# A nanobody against the thioesterase FadM

A glycine just past the end of a helix marks this site on FadM, a long-chain acyl-CoA thioesterase from Planctomycetota. With no side chain, it offers a binder only backbone to rest against. All structures and outcomes here are computed predictions, not measurements.

Target sequence: MNAGADRDDRKLPLGQLATSELLKGFPVVIDWPVQWGDQDALGHVNNTVYFRWCESARVAYLQRLGLAAWLNPTVLGPILAQIECNYKRQLHFPDSVLIGTRITRLGKTSLSMEHAIVSNAQNAIVAESSSVIVVFNYQTQRPALIPNEVRTAIEGLEGRMLADN

Starting nanobody (VHH): QVQLQESGGGLVQPGGSLRLSCAASGSSIINYNMGWYRQPPGKQREWVATIFDDGSTGYADSVKGRFAISRDNAKNTVYLQMNDLKPEDTAVYYCNALTPRYSSWGQGTQVTVSS

Computed backbone of the complex, before any changes:
Amino acid sequence: MNAGADRDDRKLPLGQLATSELLKGFPVVIDWPVQWGDQDALGHVNNTVYFRWCESARVAYLQRLGLAAWLNPTVLGPILAQIECNYKRQLHFPDSVLIGTRITRLGKTSLSMEHAIVSNAQNAIVAESSSVIVVFNYQTQRPALIPNEVRTAIEGLEGRMLADN
Amino acid sequence: QVQLQESGGGLVQPGGSLRLSCAASGSSIINYNMGWYRQPPGKQREWVATIFDDGSTGYADSVKGRFAISRDNAKNTVYLQMNDLKPEDTAVYYCNALTPRYSSWGQGTQVTVSS
């Protein structure tokens, strides 16, 4: 009898495969439905939807760091300085995506994030995104040093020292 | 959800060694990245070491070369071997399970390094 473990594997094989292979090296992953209305008149998911998915993924990353307070900042919070997305395959409804997020660089006041977007229906990376986030003091209106506890949380989640130069 | 229980802390002299254990229950850790953090007296919690589901590891600079993280998936347990202990290693040590979607923490175990 192939008890629960085999049945569980069969119920979620695509998502587990995507997590274990395509999103290797991404410590935070969220899933998101592709909605019929995400498509534009050209018959595929509009490019701006990908940026909304990346925003949700950045929020999830911050929450994993214990930085939920930064989402309504009184002093320190993030500000997006740059984002880009390279589209590799079109997406269509019905589908769902996994969005992996990692931090690839820690500076003194800024950090770089990368996202990988995986289509569950295609079992493939469909887009890759990168961004620069600045730690910002909303009272002084200036960039601020990344707090040491935030650095420590990021390095633990990423499993490596990122501030070595 | 996975539940974590740390053990193996205690009092040790400088230069000594300790092995911490983190026993997991409620779920297998085979697909989890696992980590150790510590909170020194009066300080913020800091990262110590991470072991990934594929067995690769990462260490904070302050412990590199002295500490070794390992996992035994068959026993559902993670270990932290701490060698050449120093007074600054005194802290409560926490085990942490990291999945792509959430994390879980243990209760902590005290390590005290003093003469």

Numbering runs sequentially along each chain and follows no antibody scheme. The glycine is target G159. At the start, binder framework residue W47 lies across target E155, G156, G159, R160 and M161, while binder T50 hydrogen-bonds to the G156 backbone. Each trial makes one change to the incumbent, the best design so far.

## CDR3 and CDR2 around the helix end

Trial 1 makes L98A in CDR3, where the leucine rests against target L157. Predicted binding deteriorates versus the incumbent. The variant has no reliable placement on the target. Alanine is probably too short to keep the hydrophobic contact, and L98 stays.

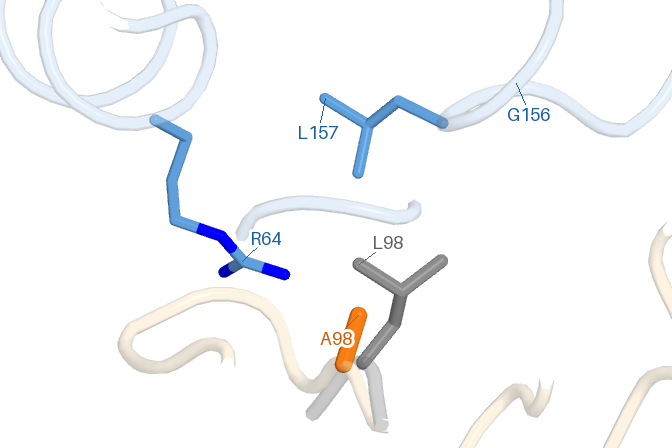
L98A overlaid on the earlier pose near target R64, G156 and L157, with the old side chain gray, the new one orange and target residues blue. In every panel, a dashed line is a polar contact in that particular model; the discussion ignores those that don't recur across predictions.

Trial 2 makes G58D in CDR2, where the glycine only grazes target G159. Introduced into this binder, the change is predicted to impair binding. No dependable pose emerges. A charged side chain may be hard to accommodate so near the target backbone, or CDR2 may need glycine's flexibility.

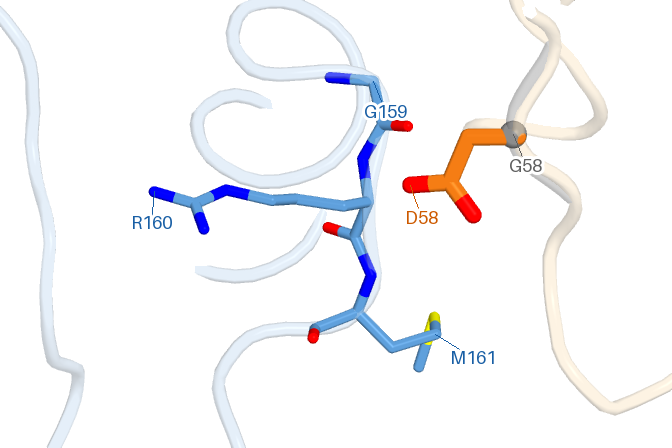
G58D overlaid on the earlier pose, with target G159, R160 and M161.

Trial 3, F52W, enlarges the CDR2 ring that sits against target G159. It is a predicted loss for binding. The modelled complex is too uncertain to give contacts, but the bulkier indole may fit this stretch of backbone less well than a phenyl ring.

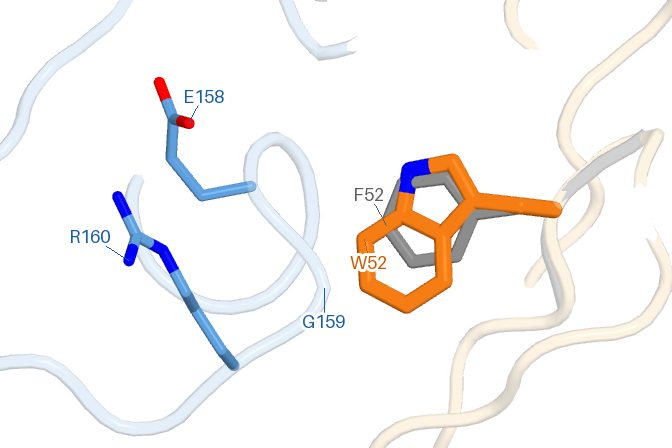
F52W overlaid on the earlier pose, with target E158, G159 and R160.

Trial 4, G58Y, returns to the binder glycine that brushes target G159. Computed binding falls below that of the incumbent, still the starting design. Again the pose is unresolved. Since acidic and aromatic replacements both lose, limited room or backbone geometry seems a likelier cause than charge alone.

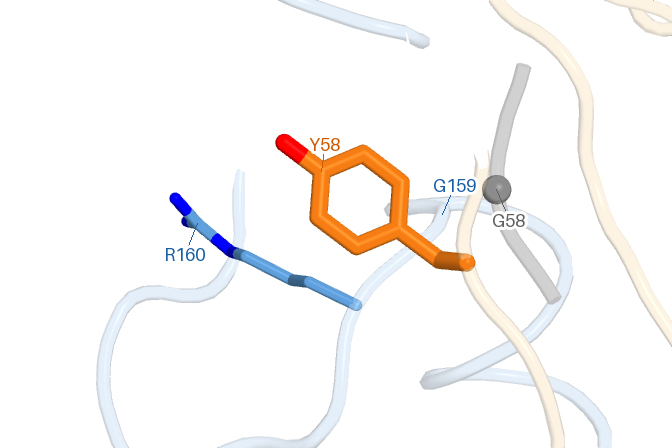
G58Y with target G159 and R160.

Trial 5, L98Y, puts a phenol in place of the CDR3 leucine that contacts target L157. In this binder, the change greatly improves predicted binding. Y98 keeps the contact with L157 and adds a hydrogen bond to its backbone. In the binder framework, Q44 now meets target E149, E46 meets target T152, and W47 gains a backbone hydrogen bond to T152, while T50 in CDR2 loses its bond to target G156.

The last turn of a helix leaves backbone carbonyls without their usual partners, which plausibly suits a side chain that both packs and donates a hydrogen bond. L98Y becomes the incumbent.

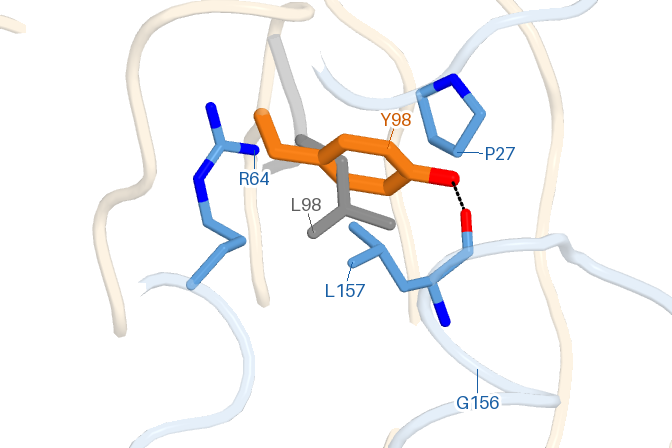
L98Y with target P27, R64, G156 and L157.

Trial 6 adds F52R, exchanging the binder ring on target G159 for a long, positively charged chain. This is a large loss for modelled binding. No trustworthy pose results. Exposed glycine backbone is probably better covered by a compact, flat ring than by a flexible, strongly hydrated group.

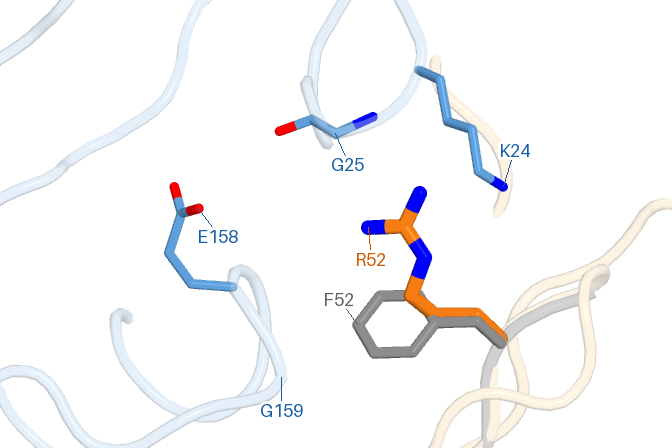
F52R overlaid on the earlier pose, with target K24, G25, E158 and G159.

Trial 7, Y98W, replaces the binder tyrosine that both touches target L157 and bonds to its backbone. Predicted binding deteriorates sharply versus the incumbent. W98 still leans on L157 but makes no hydrogen bond there, and the return of the bond from binder T50 to target G156 does not compensate. Taken with leucine and alanine, this suggests that a well-placed hydroxyl matters more than added bulk. Y98 stays.

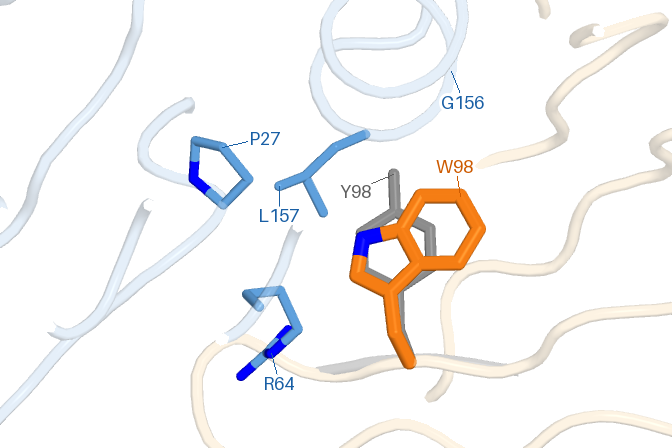
Y98W with target P27, R64, G156 and L157.

## CDR3 and CDR1 near target R64 and P27

Trial 8 makes S103P in CDR3, where the serine has only glancing contact with target R64. When introduced alongside Y98, it improves computed binding. The pose shifts, and P103 settles against target L65 and G66, where another helix ends. Binder Y98 now reaches target R64, binder Q44 hydrogen-bonds to target N148, and binder T50 regains its bond to the target G156 backbone. Binder Y37, Q44 and E46 give up their packing against target G156, E149 and T152, respectively.

Proline offers a small nonpolar ring and restricts the backbone, so it may help through both direct contact and loop shape. L98Y/S103P becomes the incumbent.

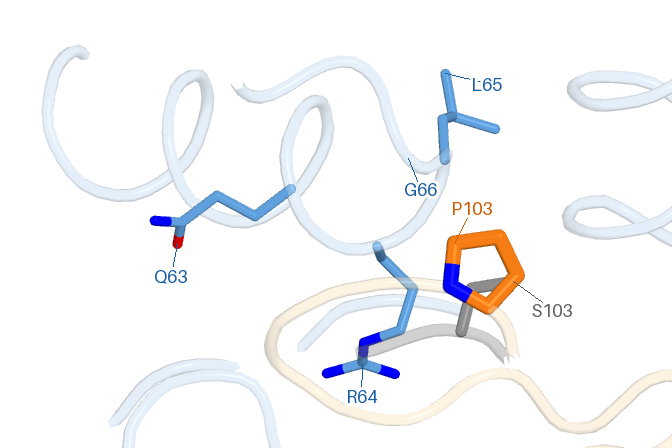
S103P with the old binder overlaid on the new pose, beside target Q63, R64, L65 and G66.

Trial 9 makes Y32E in CDR1, at a tyrosine with no consistent target contact. The change is a heavy loss for predicted binding. E32 has no consistent contact either, so the contacts do not explain the result. The tyrosine may support the binder's own loops.

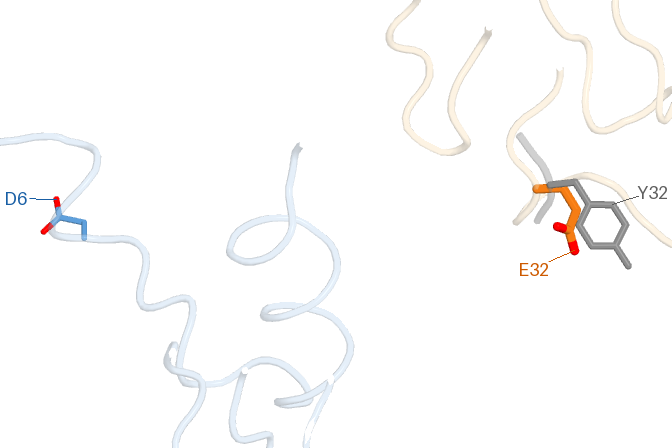
Y32E with target D6.

Trial 10, T99D, alters a CDR3 residue that makes a backbone hydrogen bond to target R64. Modelled binding drops far below the incumbent's. The variant cannot be placed with confidence. An acid near an arginine might look attractive, but the existing bond depends on backbone position, and β-branched threonine may hold that geometry better.

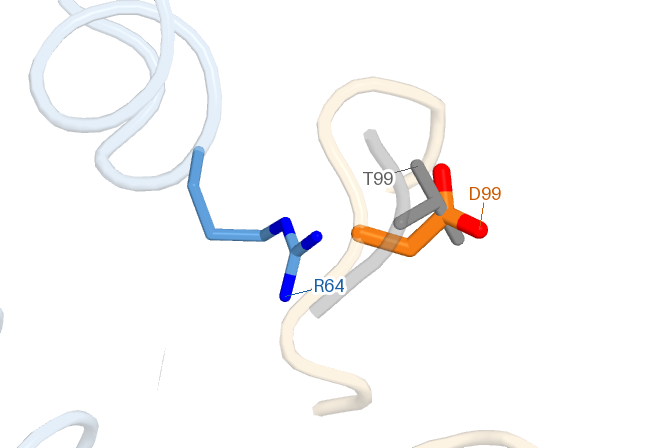
T99D with target R64.

Trial 11, N33S, shortens a CDR1 asparagine that skims target P27. In this binder, it has essentially no effect on predicted binding. S33 makes no lasting target contact, suggesting that the touch on P27 contributes little. The incumbent keeps N33.

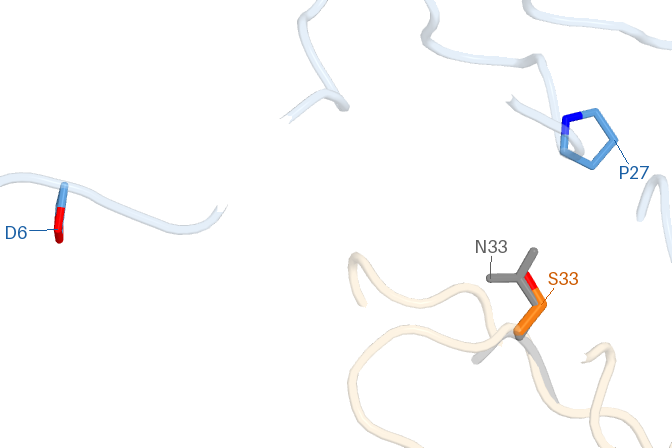
N33S with target D6 and P27.

Trial 12, N33R, places a long cation at the same binder position beside target P27. It is a large loss for computed binding. R33 hydrogen-bonds to the backbone of target L157 and E158, and the pose shifts. Binder Y98 gains packing and a hydrogen bond at target P27, and binder P103 meets target R64. However, the hydrogen bonds from binder Q44, W47 and T50 to target N148, T152 and G156 disappear.

Arginine probably draws the binder away from a better arrangement, which the small asparagine and serine leave undisturbed. New bonds have to be weighed against those they displace.

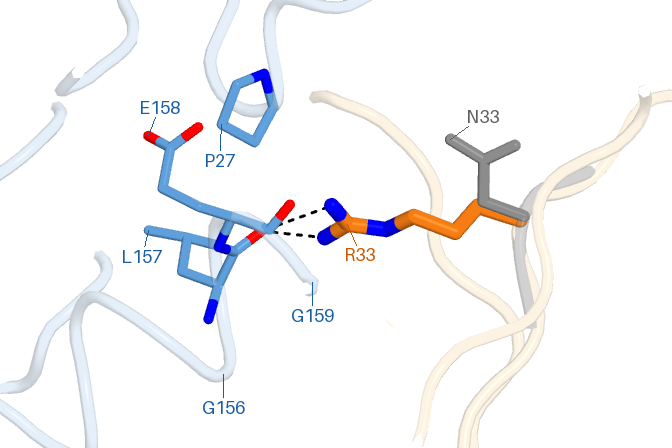
N33R with the old binder overlaid on the new pose, beside target P27, G156, L157, E158 and G159.

## The CDR2 and CDR3 flanks

Trial 13 makes Y59N in CDR2, where the tyrosine lightly brushes target G159 and M161. Predicted binding holds about steady versus the incumbent. N59 keeps only the faint contact with G159, so the ring appears to add little to the interface. The change is not carried forward.

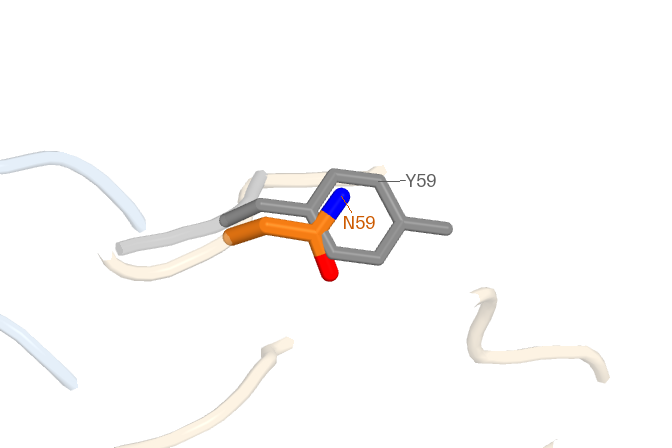
Y59N, with no target residue near enough to be drawn.

Trial 14, P103T, replaces the CDR3 proline nestled against target L65 and G66. Introduced into the incumbent, it impairs modelled binding. T103 lies against target R64 instead, and the pose moves. Binder Y37 and Q44 recover contact with target G156 and E149, and binder D54 forms a salt bridge with target K24. Yet binder Q44, W47 and T50 lose the same hydrogen bonds as with N33R. Serine and threonine both trail proline, consistent with its ring setting a more favorable pose.

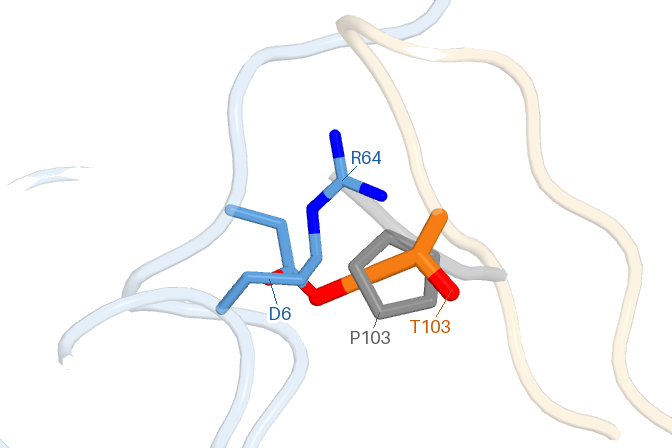
P103T with the old binder overlaid on the new pose, beside target D6 and R64.

Trial 15 repeats F52R, now with P103 present, again removing the binder ring from target G159. It is a large predicted loss for binding. This time the pose can be read, and R52 hydrogen-bonds to the backbone of target E158. That bond apparently cannot replace phenylalanine's close fit over the glycine.

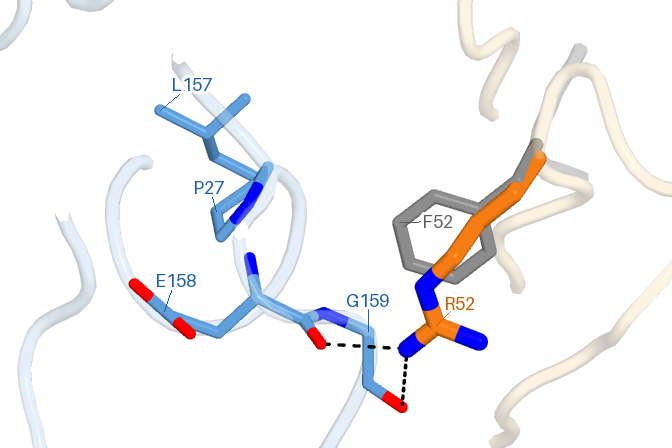
F52R with target P27, L157, E158 and G159.

## The whole interface

The best design is L98Y/S103P. It is predicted to bind far better than the starting nanobody, and its interface is modelled with confidence.

Final sequence: QVQLQESGGGLVQPGGSLRLSCAASGSSIINYNMGWYRQPPGKQREWVATIFDDGSTGYADSVKGRFAISRDNAKNTVYLQMNDLKPEDTAVYYCNAYTPRYPSWGQGTQVTVSS

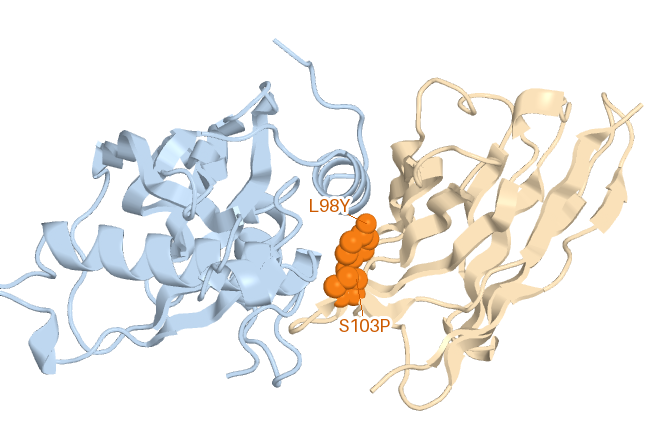
The final complex, with the target pale blue, the binder pale orange and the side chains changed by L98Y/S103P as orange spheres.

The predictions favor a binder that covers the target's helix ends and hydrogen-bonds to their backbone. On the framework side, binder W47 spans target E155, G156 and G159 to M161, binder Y37 and W47 engage target T152, and binder Q44 bonds to target N148. From the loops, binder T50, T99 and Y102 make bonds involving backbone with target G156, R64 and Q63. Of these binder residues only T99 is varied, so the roles of the others rest on modelled contacts.

The favored binder side chains are tyrosine at 98, to pack against and bond to target L157, proline at 103 against target L65 and G66, and phenylalanine at 52 over target G159. Binder G58, Y32 and T99 are best kept, while serine at 33 and asparagine at 59 are tolerated. The predictions argue against tryptophan at 52 or 98, alanine at 98, and changes that trade away the hydrogen bonds of binder Q44, W47 and T50 together. They also disfavor every charged replacement tried, at binder positions 32, 33, 52, 58 and 99, even where it makes new hydrogen bonds.